The target is a NIPSNAP family protein from *Microbacterium yannicii*.

Target sequence: MPASGPPPGRRRRAAKRAPDPASRPADVVDAPGDTAEVRHNRSRAGRSLAGSTDERSPMITIHLRYEIDPEKLEEFTQYGREWIRLVNRLGGTHHGYFMPSEGDSDEAFALFTFPSMAEYEAYRIASRTDPECVAAFQFARDTQCIRRYERRFQTPVFD

Starting binder sequence: SRVVKMEVFRLKSGEIVYVFFDKNGKIVKILVRESDGSVAEIEDEEEFERIAREVEELIRRQRQ

A model of the two together, with the target as the first chain:
Amino acid sequence: MPASGPPPGRRRRAAKRAPDPASRPADVVDAPGDTAEVRHNRSRAGRSLAGSTDERSPMITIHLRYEIDPEKLEEFTQYGREWIRLVNRLGGTHHGYFMPSEGDSDEAFALFTFPSMAEYEAYRIASRTDPECVAAFQFARDTQCIRRYERRFQTPVFD
Amino acid sequence: SRVVKMEVFRLKSGEIVYVFFDKNGKIVKILVRESDGSVAEIEDEEEFERIAREVEELIRRQRQ
Repeated sequence: MPASGPPPGRRRRAAKRAPDPASRPADVVDAPGDTAEVRHNRSRAGRSLAGSTDERSPMITIHLRYEIDPEKLEEFTQYGREWIRLVNRLGGTHHGYFMPSEGDSDEAFALFTFPSMAEYEAYRIASRTDPECVAAFQFARDTQCIRRYERRFQTPVFD
Repeated sequence: SRVVKMEVFRLKSGEIVYVFFDKNGKIVKILVRESDGSVAEIEDEEEFERIAREVEELIRRQRQ
């Protein structure tokens, strides 16, 4: 028998799972969404009740203020680009990330809107296990580009 | 080895990987999308190096 140096099996550790009671607070502050399940194969237009007519609760805009590490603007820009796409894919309308320009070097904002609070909560559910969301969460954790953030819920007024 | 960038690649096996780079372009973490829809981190050194080599080759081709 040849020397039995351990055959490295295919060891892979789950990168992100449903919240563990021992989960770090960083999971809570890293991303625009977290928590709860959505049935797959549903489309915004697939249900006649919701697709074209009635919103049982009002539209809701999520307004995020980020304190970021100014040495990591490129990393935060990538984070923002990913979440614009991810929010749009998961049923929202992302209005963009607003990076430091003149003035404070460590402040950024993002806004996105869902047709209802229920649909926002469904997005949070889906994001917990969605592979692209999981990777984006891990990227935020590994870069530490976000120091903290504040989330507010507001009623939008569009023309 | 601090992460500064993430990119997505499709391997020849068909697997989707999320690859994390440091400021020098060195690969420091690899996540893989499993067939059951979960995401796992590659911890095995031989598997890591094999995937990293394939990713580096993909990057080289994209620059041509």

Every structure and every outcome described here is computed; none of these binders has been made or tested in the laboratory.

## Mutant 1: Glu47 to Ser

The first mutant carries one replacement, Glu47 to Ser. In this variant, the binder's predicted hold on the target is weaker, and the parent sequence is retained. Glu47 lies in the binder's helix, where its side chain forms salt bridges with the target's Arg10 and Arg12. Ser47 only grazes the target's Gly9, and the salt bridges from the binder's Glu15 and Glu34 to Arg12 also disappear. The likely reason is the loss of a negative charge facing an arginine-rich segment.

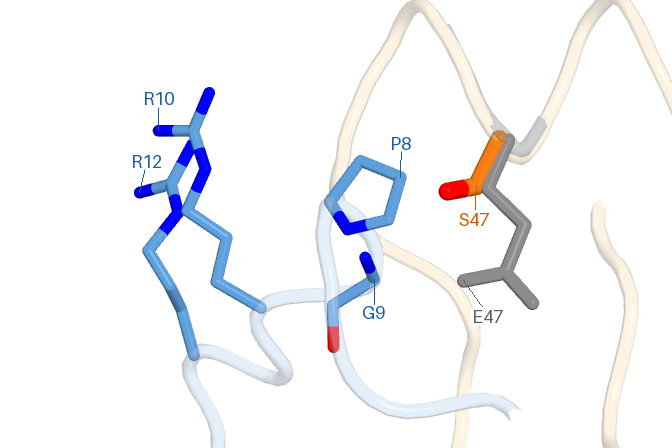
Close-up of Glu47 to Ser, with the old side chain in gray, the new one in orange and the target's Pro8, Gly9, Arg10 and Arg12 in blue. The close-ups each come from a single predicted structure, whose polar contacts are dashed; the text counts only contacts that most of the models share.

## Mutant 2: Val4 to His, Gly37 to Ile and Val39 to Asn

Three strand positions change together: Val4 to His, Gly37 to Ile and Val39 to Asn. Introducing them into the binder keeps its predicted affinity about the same, and the parent sequence stands. Val4 packs on the target's Glu75; His4 hydrogen-bonds to Glu75 and packs on Glu74. Ile37 packs on Thr129, which Gly37 hardly meets. Val39 exchanges its backbone pairing with Ala15, and its packing on Ala15 and Val134, for a side-chain hydrogen bond to the backbone of Pro131. Gains and losses may offset one another, but the individual effects cannot be separated.

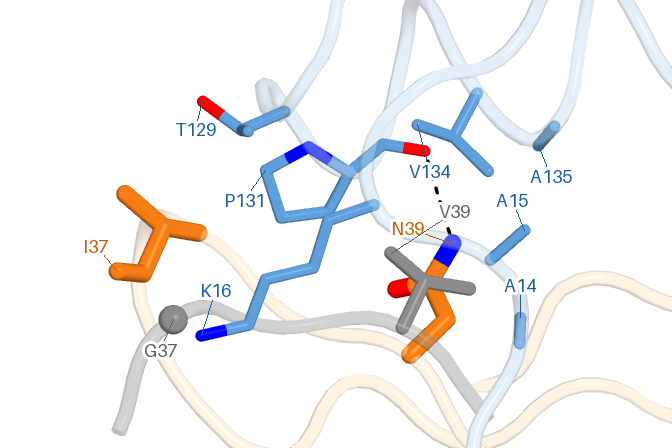
Close-up of Val39 to Asn and Gly37 to Ile beside the target's Ala14, Ala15, Thr129, Pro131 and Val134.

## Mutant 3: Val32 to Thr

The replacement is Val32 to Thr, in the binder's third strand. Should it be adopted, the target will, by prediction, be held more weakly; the parent sequence does not change. Val32 packs on the target's Arg12, whereas Thr32 keeps no lasting contact. The modelled complex also shifts: the salt bridges of Glu15 and Glu34 with Arg12 are lost, as is the backbone pairing of Val39 with Ala15, while the binder's Asp44 gains packing on Arg12. Valine and threonine are similar in size, so the added polarity is the more likely cause.

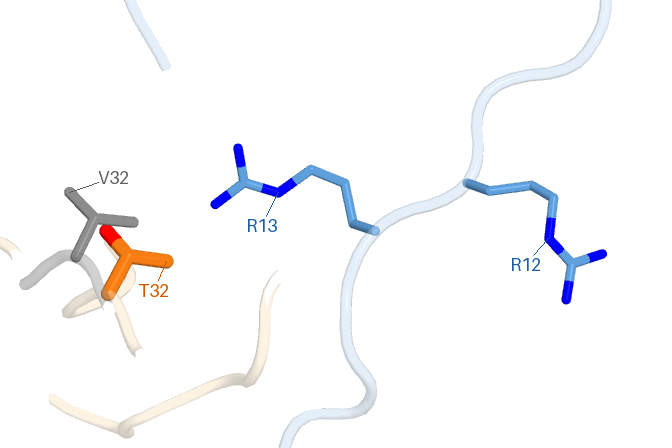
Close-up of Val32 to Thr beside the target's Arg12 and Arg13.

## Mutant 4: Val39 to Ala

Here Val39, in the fourth strand, becomes Ala. On this prediction, the replacement would make binding weaker, so the parent sequence remains in use. Ala39 still packs on the target's Pro131 and Val134 but no longer on Ala15, and its backbone pairs with Ala14 instead. Other contacts move by one target residue as well: Glu15 bridges to Arg11 rather than Arg12, and Val32 packs on Arg11. Glu34 loses its salt bridge with Arg12. The smaller side chain probably fills the site less well.

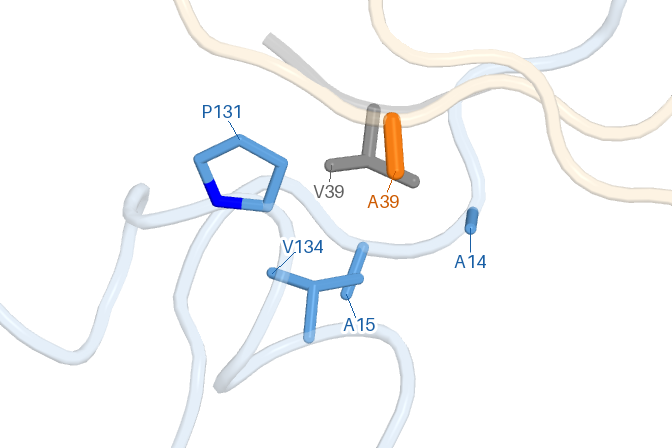
Close-up of Val39 to Ala beside the target's Ala14, Ala15, Pro131 and Val134.

## Mutant 5: Arg33 to Ile, Glu46 to Val and Glu47 to Asp

This mutant combines Arg33 to Ile, in the third strand, with Glu46 to Val and Glu47 to Asp, both in the helix. Carrying all three, the binder is probably weaker than the parent sequence, which is kept. Residue 33 packs on the target's Pro131 before and after, and residue 46 has no stable contact in either form. The visible change is at position 47, where Asp loses the salt bridges that Glu forms with Arg10 and Arg12. Aspartate keeps the charge but is shorter, which may explain that local loss; the overall outcome belongs to the set.

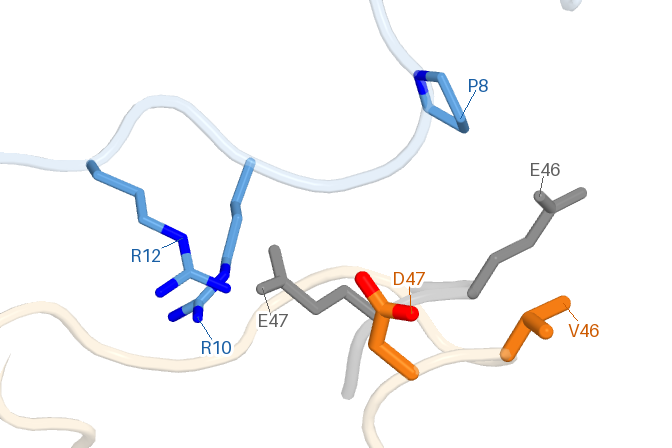
Close-up of Glu47 to Asp and Glu46 to Val beside the target's Pro8, Arg10 and Arg12.

## Mutant 6: Leu31 to Met

A single replacement, Leu31 to Met, is made in the third strand. In comparison to the parent sequence, the binder carrying it shows a predicted loss of affinity for the target, and it is not carried forward. Leu31 packs on Ala135 and Gln138 in a target helix, and Met31 packs on the same two residues. The listed contacts therefore do not explain the result.

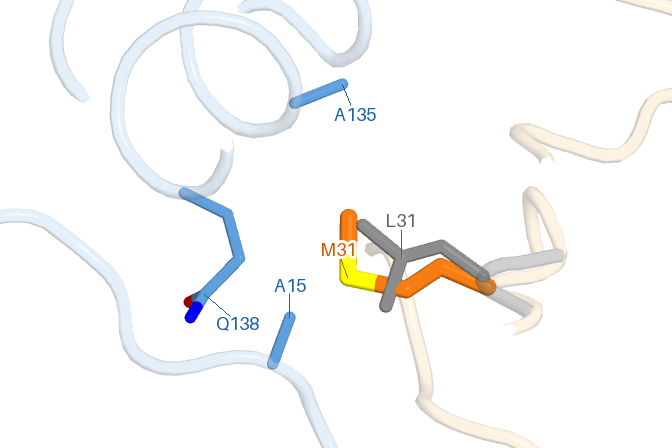
Close-up of Leu31 to Met beside the target's Ala15, Ala135 and Gln138.

## Mutant 7: Arg33 to Leu

Arg33 is replaced by Leu, this time alone. In this variant, the binder's hold on the target is predicted to be weaker, and the parent sequence is unchanged. Both side chains pack on the target's Pro131, but the modelled complex shifts. Arg2 leaves the neighborhood of Lys72, and Glu15 loses its salt bridge with Arg12. Since the contact with Pro131 survives, the loss of a charged side chain is a plausible, though unproven, reason.

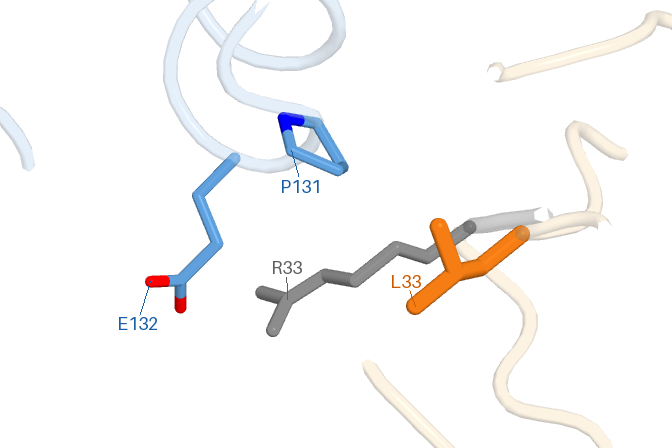
Close-up of Arg33 to Leu beside the target's Pro131 and Glu132.

## Mutant 8: Arg2 to His

The replacement is Arg2 to His, in the loop at the start of the binder. Introducing it lowers the binder's predicted affinity for the target, so the parent sequence goes forward as before. Arg2 packs on the target's Lys72 despite their like charges; His2 makes no lasting contact with the target. The smaller side chain probably gives up this packing, and that appears to matter more than any relief from repulsion.

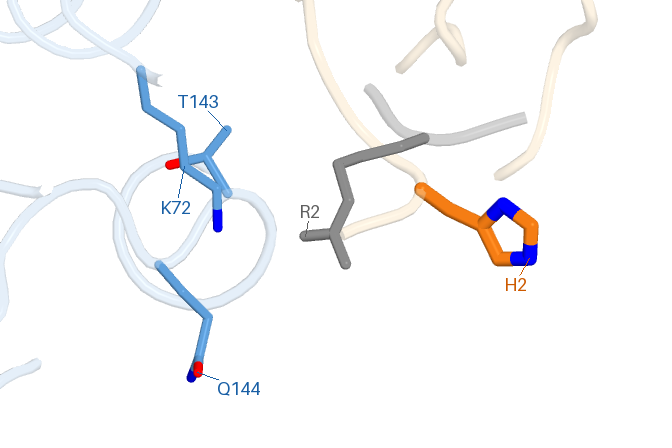
Close-up of Arg2 to His beside the target's Lys72, Thr143 and Gln144.

## Mutant 9: Val3 to Lys, Arg33 to Tyr and Val39 to Met

Three replacements are made at once: Val3 to Lys, Arg33 to Tyr and Val39 to Met. Should they be adopted, the target will be held far more weakly, according to the prediction, and the parent sequence stays. In the parent, Val3 packs on Phe139, Asp142 and Thr143, Arg33 on Pro131, and Val39 on Ala15, Pro131 and Val134. The mutant's placement on the target is too uncertain for new contacts to be read. Disrupted packing is a reasonable suspicion, but no single replacement can be blamed.

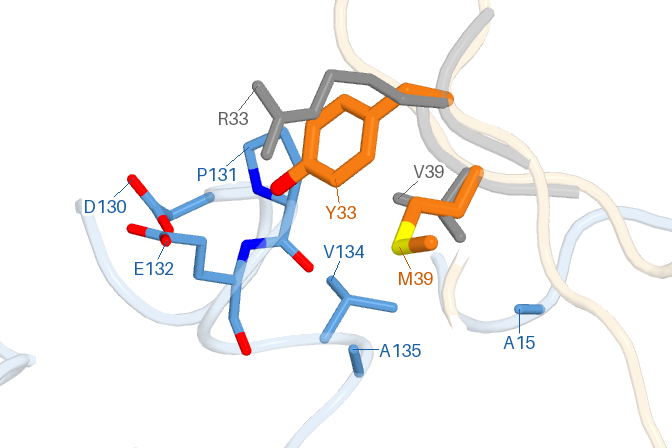
Close-up of Val39 to Met and Arg33 to Tyr, with the variant laid onto the earlier design's pose beside the target's Ala15, Pro131, Glu132 and Val134.

## Mutant 10: Val3 to Ala, Glu43 to Val and Glu46 to Ala

This mutant joins Val3 to Ala, Glu43 to Val and Glu46 to Ala. On this prediction, the combination would make binding far weaker, and the parent sequence is retained. Val3 contributes packing on Phe139, Asp142 and Thr143. Glu43, in a loop, pairs through its backbone with the target's Arg11 and forms a salt bridge with Arg13. Glu46 has no stable contact to lose. The model does not settle on a reliable complex, so the new contacts are unknown. Removing the charge of Glu43 may contribute, but its share is not isolated.

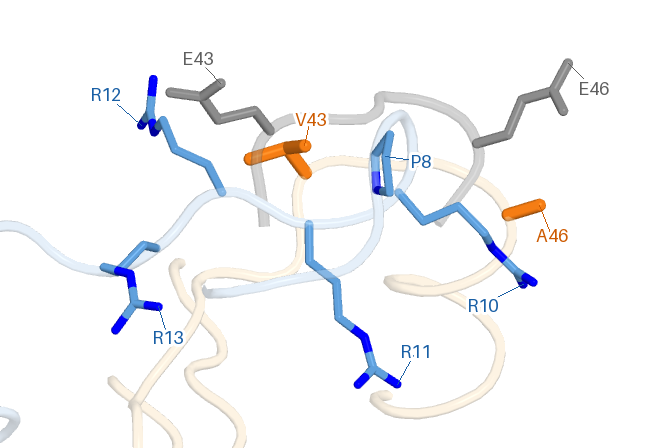
Close-up of Glu43 to Val and Glu46 to Ala beside the target's Pro8, Arg10, Arg11, Arg12 and Arg13.

## Mutant 11: Lys5 to Glu, Ala40 to Asn and Glu47 to Leu

The replacements are Lys5 to Glu, Ala40 to Asn and Glu47 to Leu. Carrying them, the binder is probably far weaker than the parent sequence, which again stands. Lys5 makes only slight contact with the target's Gln78 and Phe139, Ala40 packs on Arg12, and Glu47 bridges to Arg10 and Arg12. How the mutant would sit on the target cannot be modelled with confidence. Leu47 cannot supply the negative charge of Glu47, a likely handicap beside arginines, although the other two replacements may matter as much.

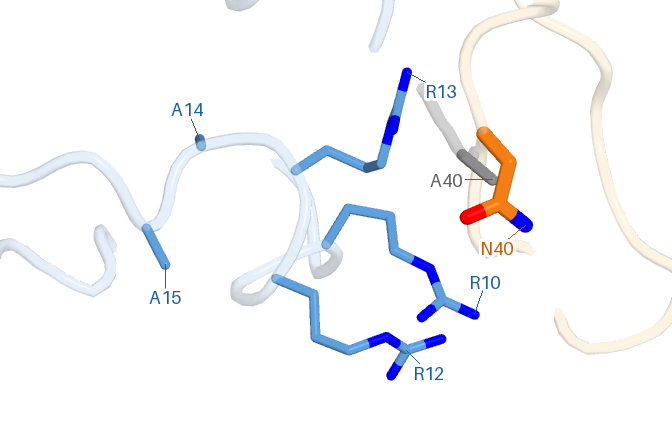
Close-up of Ala40 to Asn beside the target's Arg10, Arg12, Arg13, Ala14 and Ala15.

## Mutant 12: Val39 to Ile

Val39 becomes Ile, with no other replacement. In comparison to the parent sequence, the binder carrying it shows a large predicted loss of affinity for the target, and Val39 is kept. Valine packs on Ala15, Pro131 and Val134 and pairs through its backbone with Ala15. No dependable arrangement emerges for the isoleucine form, so the fate of these contacts is unclear. The larger side chain may be too bulky for the site.

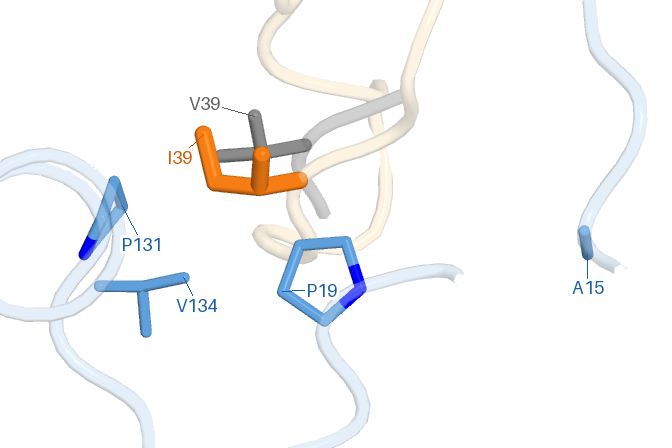
Close-up of Val39 to Ile beside the target's Ala15, Pro19, Pro131 and Val134.

## Mutant 13: Tyr18 to Leu

In the second strand, Tyr18 is replaced by Leu. In this variant, the binder's hold on the target is predicted to be far weaker, so the parent sequence is preserved. Tyr18 packs on Ala135 in a target helix. What Leu18 would touch is unknown, because the modelled complex is not trustworthy. The loss of the aromatic ring is the simplest explanation.

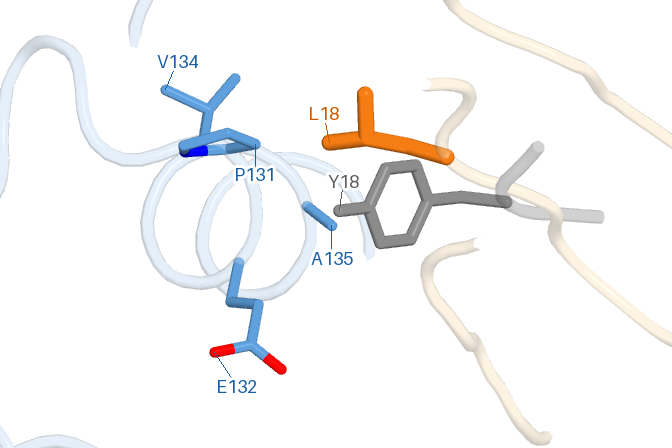
Close-up of Tyr18 to Leu beside the target's Pro131, Glu132, Val134 and Ala135.

## Mutant 14: Phe20 to His

The replacement is Phe20 to His, also in the second strand. Introducing it sharply lowers the binder's predicted affinity for the target, and the parent sequence remains. Phe20 packs on the target's Gln138 and Phe139. The histidine form gives no clear picture of the bound state, so its contacts cannot be compared. Histidine is aromatic too, but more polar, and probably suits a site beside Phe139 less well.

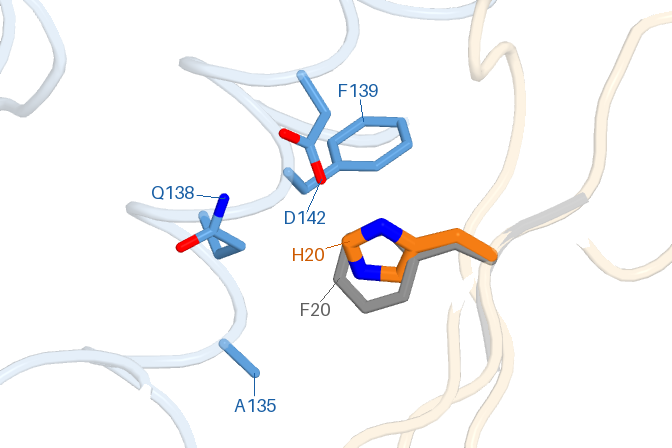
Close-up of Phe20 to His, with the variant laid onto the earlier design's pose beside the target's Ala135, Gln138, Phe139 and Asp142.

## Mutant 15: Arg2 to Lys

Arg2 is now replaced by Lys, which keeps the positive charge. Should this be adopted, the target will be held more weakly, as far as the model can tell, and the parent sequence is not altered. Lys2 loses the packing of Arg2 on the target's Lys72. Elsewhere, Glu34 loses its salt bridge with Arg12, and Val39 loses both its backbone pairing with Ala15 and its packing there. Charge alone evidently does not replace arginine in the model; the difference in side-chain shape may be responsible.

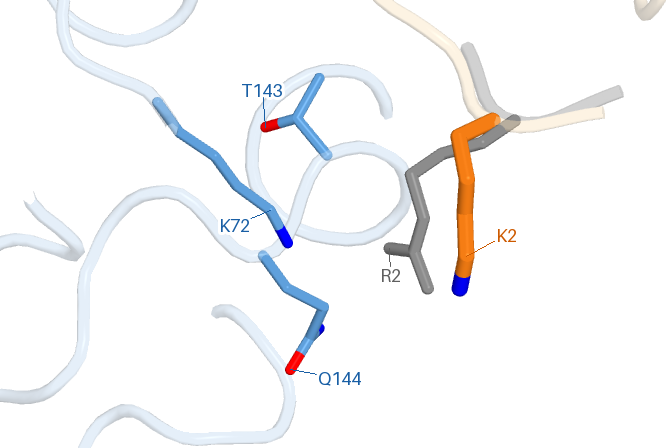
Close-up of Arg2 to Lys beside the target's Lys72, Thr143 and Gln144.

## Mutant 16: Gly37 to Asn

The replacement is Gly37 to Asn, in the fourth strand. On this prediction, it would make binding stronger, and the mutant becomes the new parent sequence. Gly37 has only slight contact with the target's Thr129 and Pro131, whereas Asn37 packs on Pro131. Glycine has no side chain to offer, so the added contact probably accounts for some of the gain.

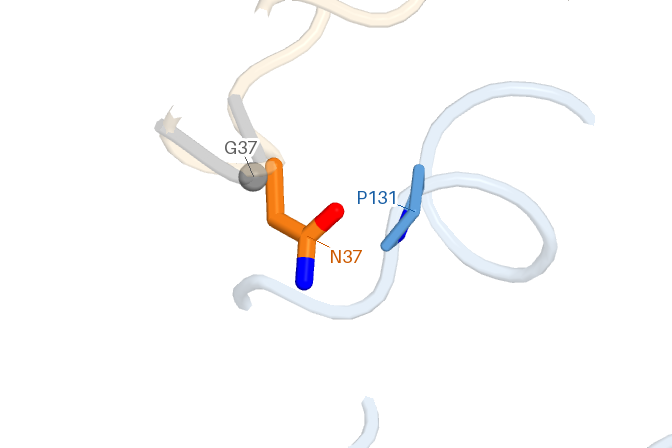
Close-up of Gly37 to Asn beside the target's Pro131.

## Mutant 17: Val8 to Thr, Ser13 to Asn and Asn37 to Gly

This mutant combines Val8 to Thr, in the first strand, and Ser13 to Asn, in a loop, with the return of Asn37 to Gly. Carrying all three, the binder is probably stronger than the parent sequence, and it takes over that role. Positions 8 and 13 have no stable target contact before or after. Gly37 gives up the packing of Asn37 on Pro131 and returns to slight contact with Thr129 and Pro131. The contacts do not explain the gain, which cannot be assigned to any one replacement.

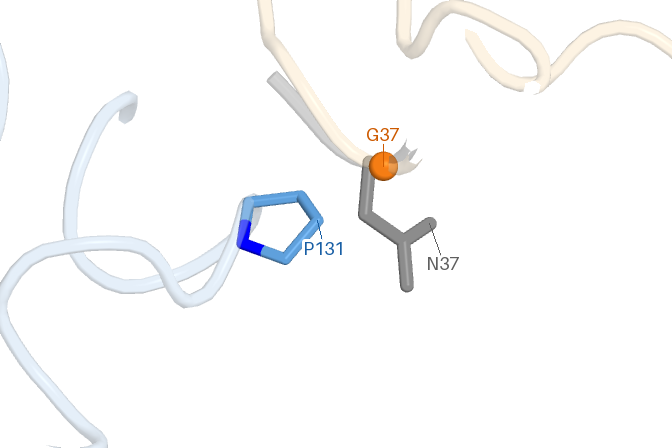
Close-up of Asn37 to Gly beside the target's Pro131.

## Mutant 18: Arg2 to Leu

Arg2 is replaced by Leu in the new parent sequence. In comparison to that parent, the binder shows a predicted loss of affinity for the target, and Arg2 is retained. In this parent, Arg2 lies near the like-charged Lys72 but also forms a salt bridge with the target's Glu75. Leu2 keeps no lasting contact. An uncharged side chain cannot form that salt bridge, which probably outweighs the relief from Lys72.

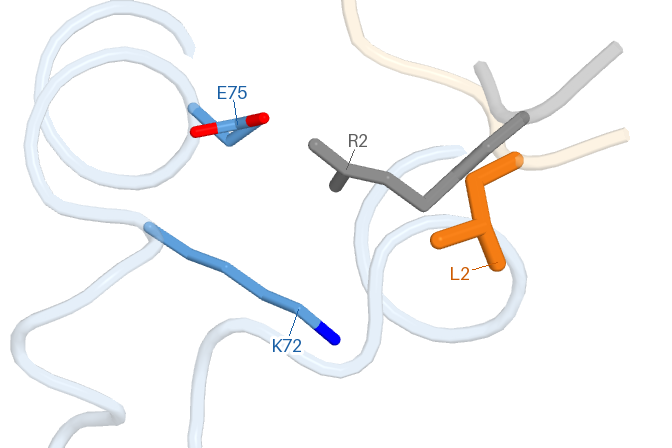
Close-up of Arg2 to Leu beside the target's Lys72 and Glu75.

## Mutant 19: Arg33 to Glu

The replacement is Arg33 to Glu, in the third strand. In this variant, the binder's predicted hold on the target is stronger, and the mutant becomes the parent sequence. Glu33 packs on Pro131, as Arg33 does, and the binder's Asp44 gains packing on the target's Arg10. Negative charge may suit the arginine-rich target surface in general, although Glu33 itself shows no salt bridge.

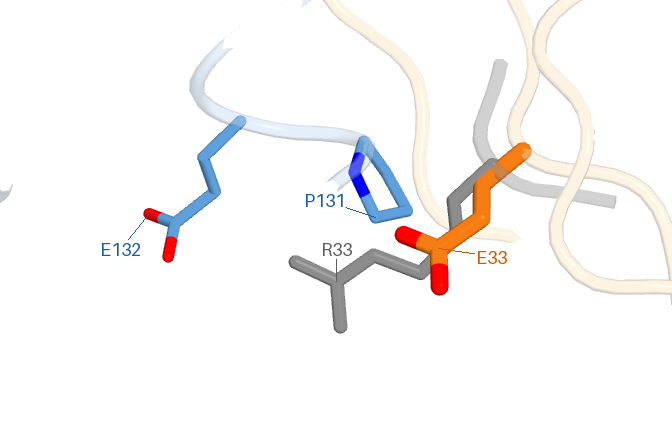
Close-up of Arg33 to Glu beside the target's Pro131 and Glu132.

This last mutant is the best design overall, with a large predicted gain over the starting binder. It differs from the start by Thr8, Asn13 and Glu33.

Final binder sequence: SRVVKMETFRLKNGEIVYVFFDKNGKIVKILVEESDGSVAEIEDEEEFERIAREVEELIRRQRQ

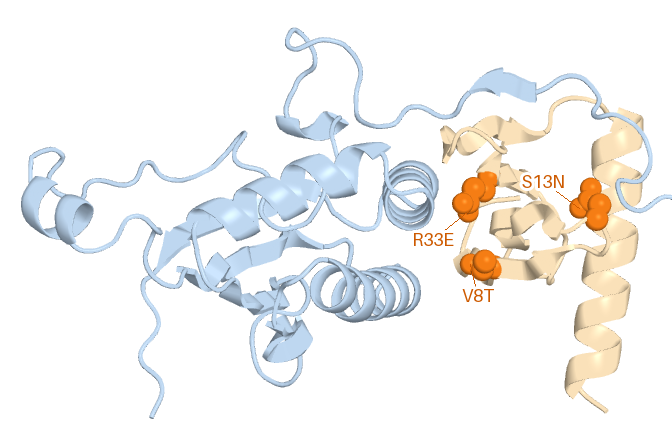
The whole final complex, with the target in pale blue, the binder in pale orange and the side chains that differ from the start as orange spheres.

## What this target wants from a binder

The predictions favor acidic side chains against the target's arginines at positions 10 to 13. In the final model, Glu15, Glu34, Asp36, Glu41, Glu43 and Glu47 all form salt bridges there. Glu47 has the clearest support: Ser alone weakens predicted binding, and Asp and Leu both occur in weaker combinations. The case for Glu43 rests on one combined mutant.

Against the target helix around Ala135, Gln138 and Phe139, the predictions favor Tyr18, Phe20 and Leu31; even Met is worse than Leu at position 31. Val3 packs nearby, but was changed only in combinations. Val32 is better than Thr beside the arginines.

Position 39 favors a side chain of valine's size. Ala and Ile are both worse, and Met appears in a much weaker combination, while Asn is tolerated within a neutral one. The exact backbone partner seems less critical, since Val39 pairs with Ala14 in the final model rather than Ala15.

Arg2 is preferred to His, Lys and Leu, despite the nearby Lys72. Position 33 favors charge, with Glu better than Arg; Leu is worse, and Ile and Tyr occur only in weaker combinations. Position 37 remains open: Asn improves on Gly in the starting binder, yet Gly returns in a stronger combination. Thr8 and Asn13 arrive in that same combination, so their separate value is unknown.

The predictions therefore advise against removing acids that face the arginines, trimming or enlarging Val39, and replacing the aromatic residues in the second strand.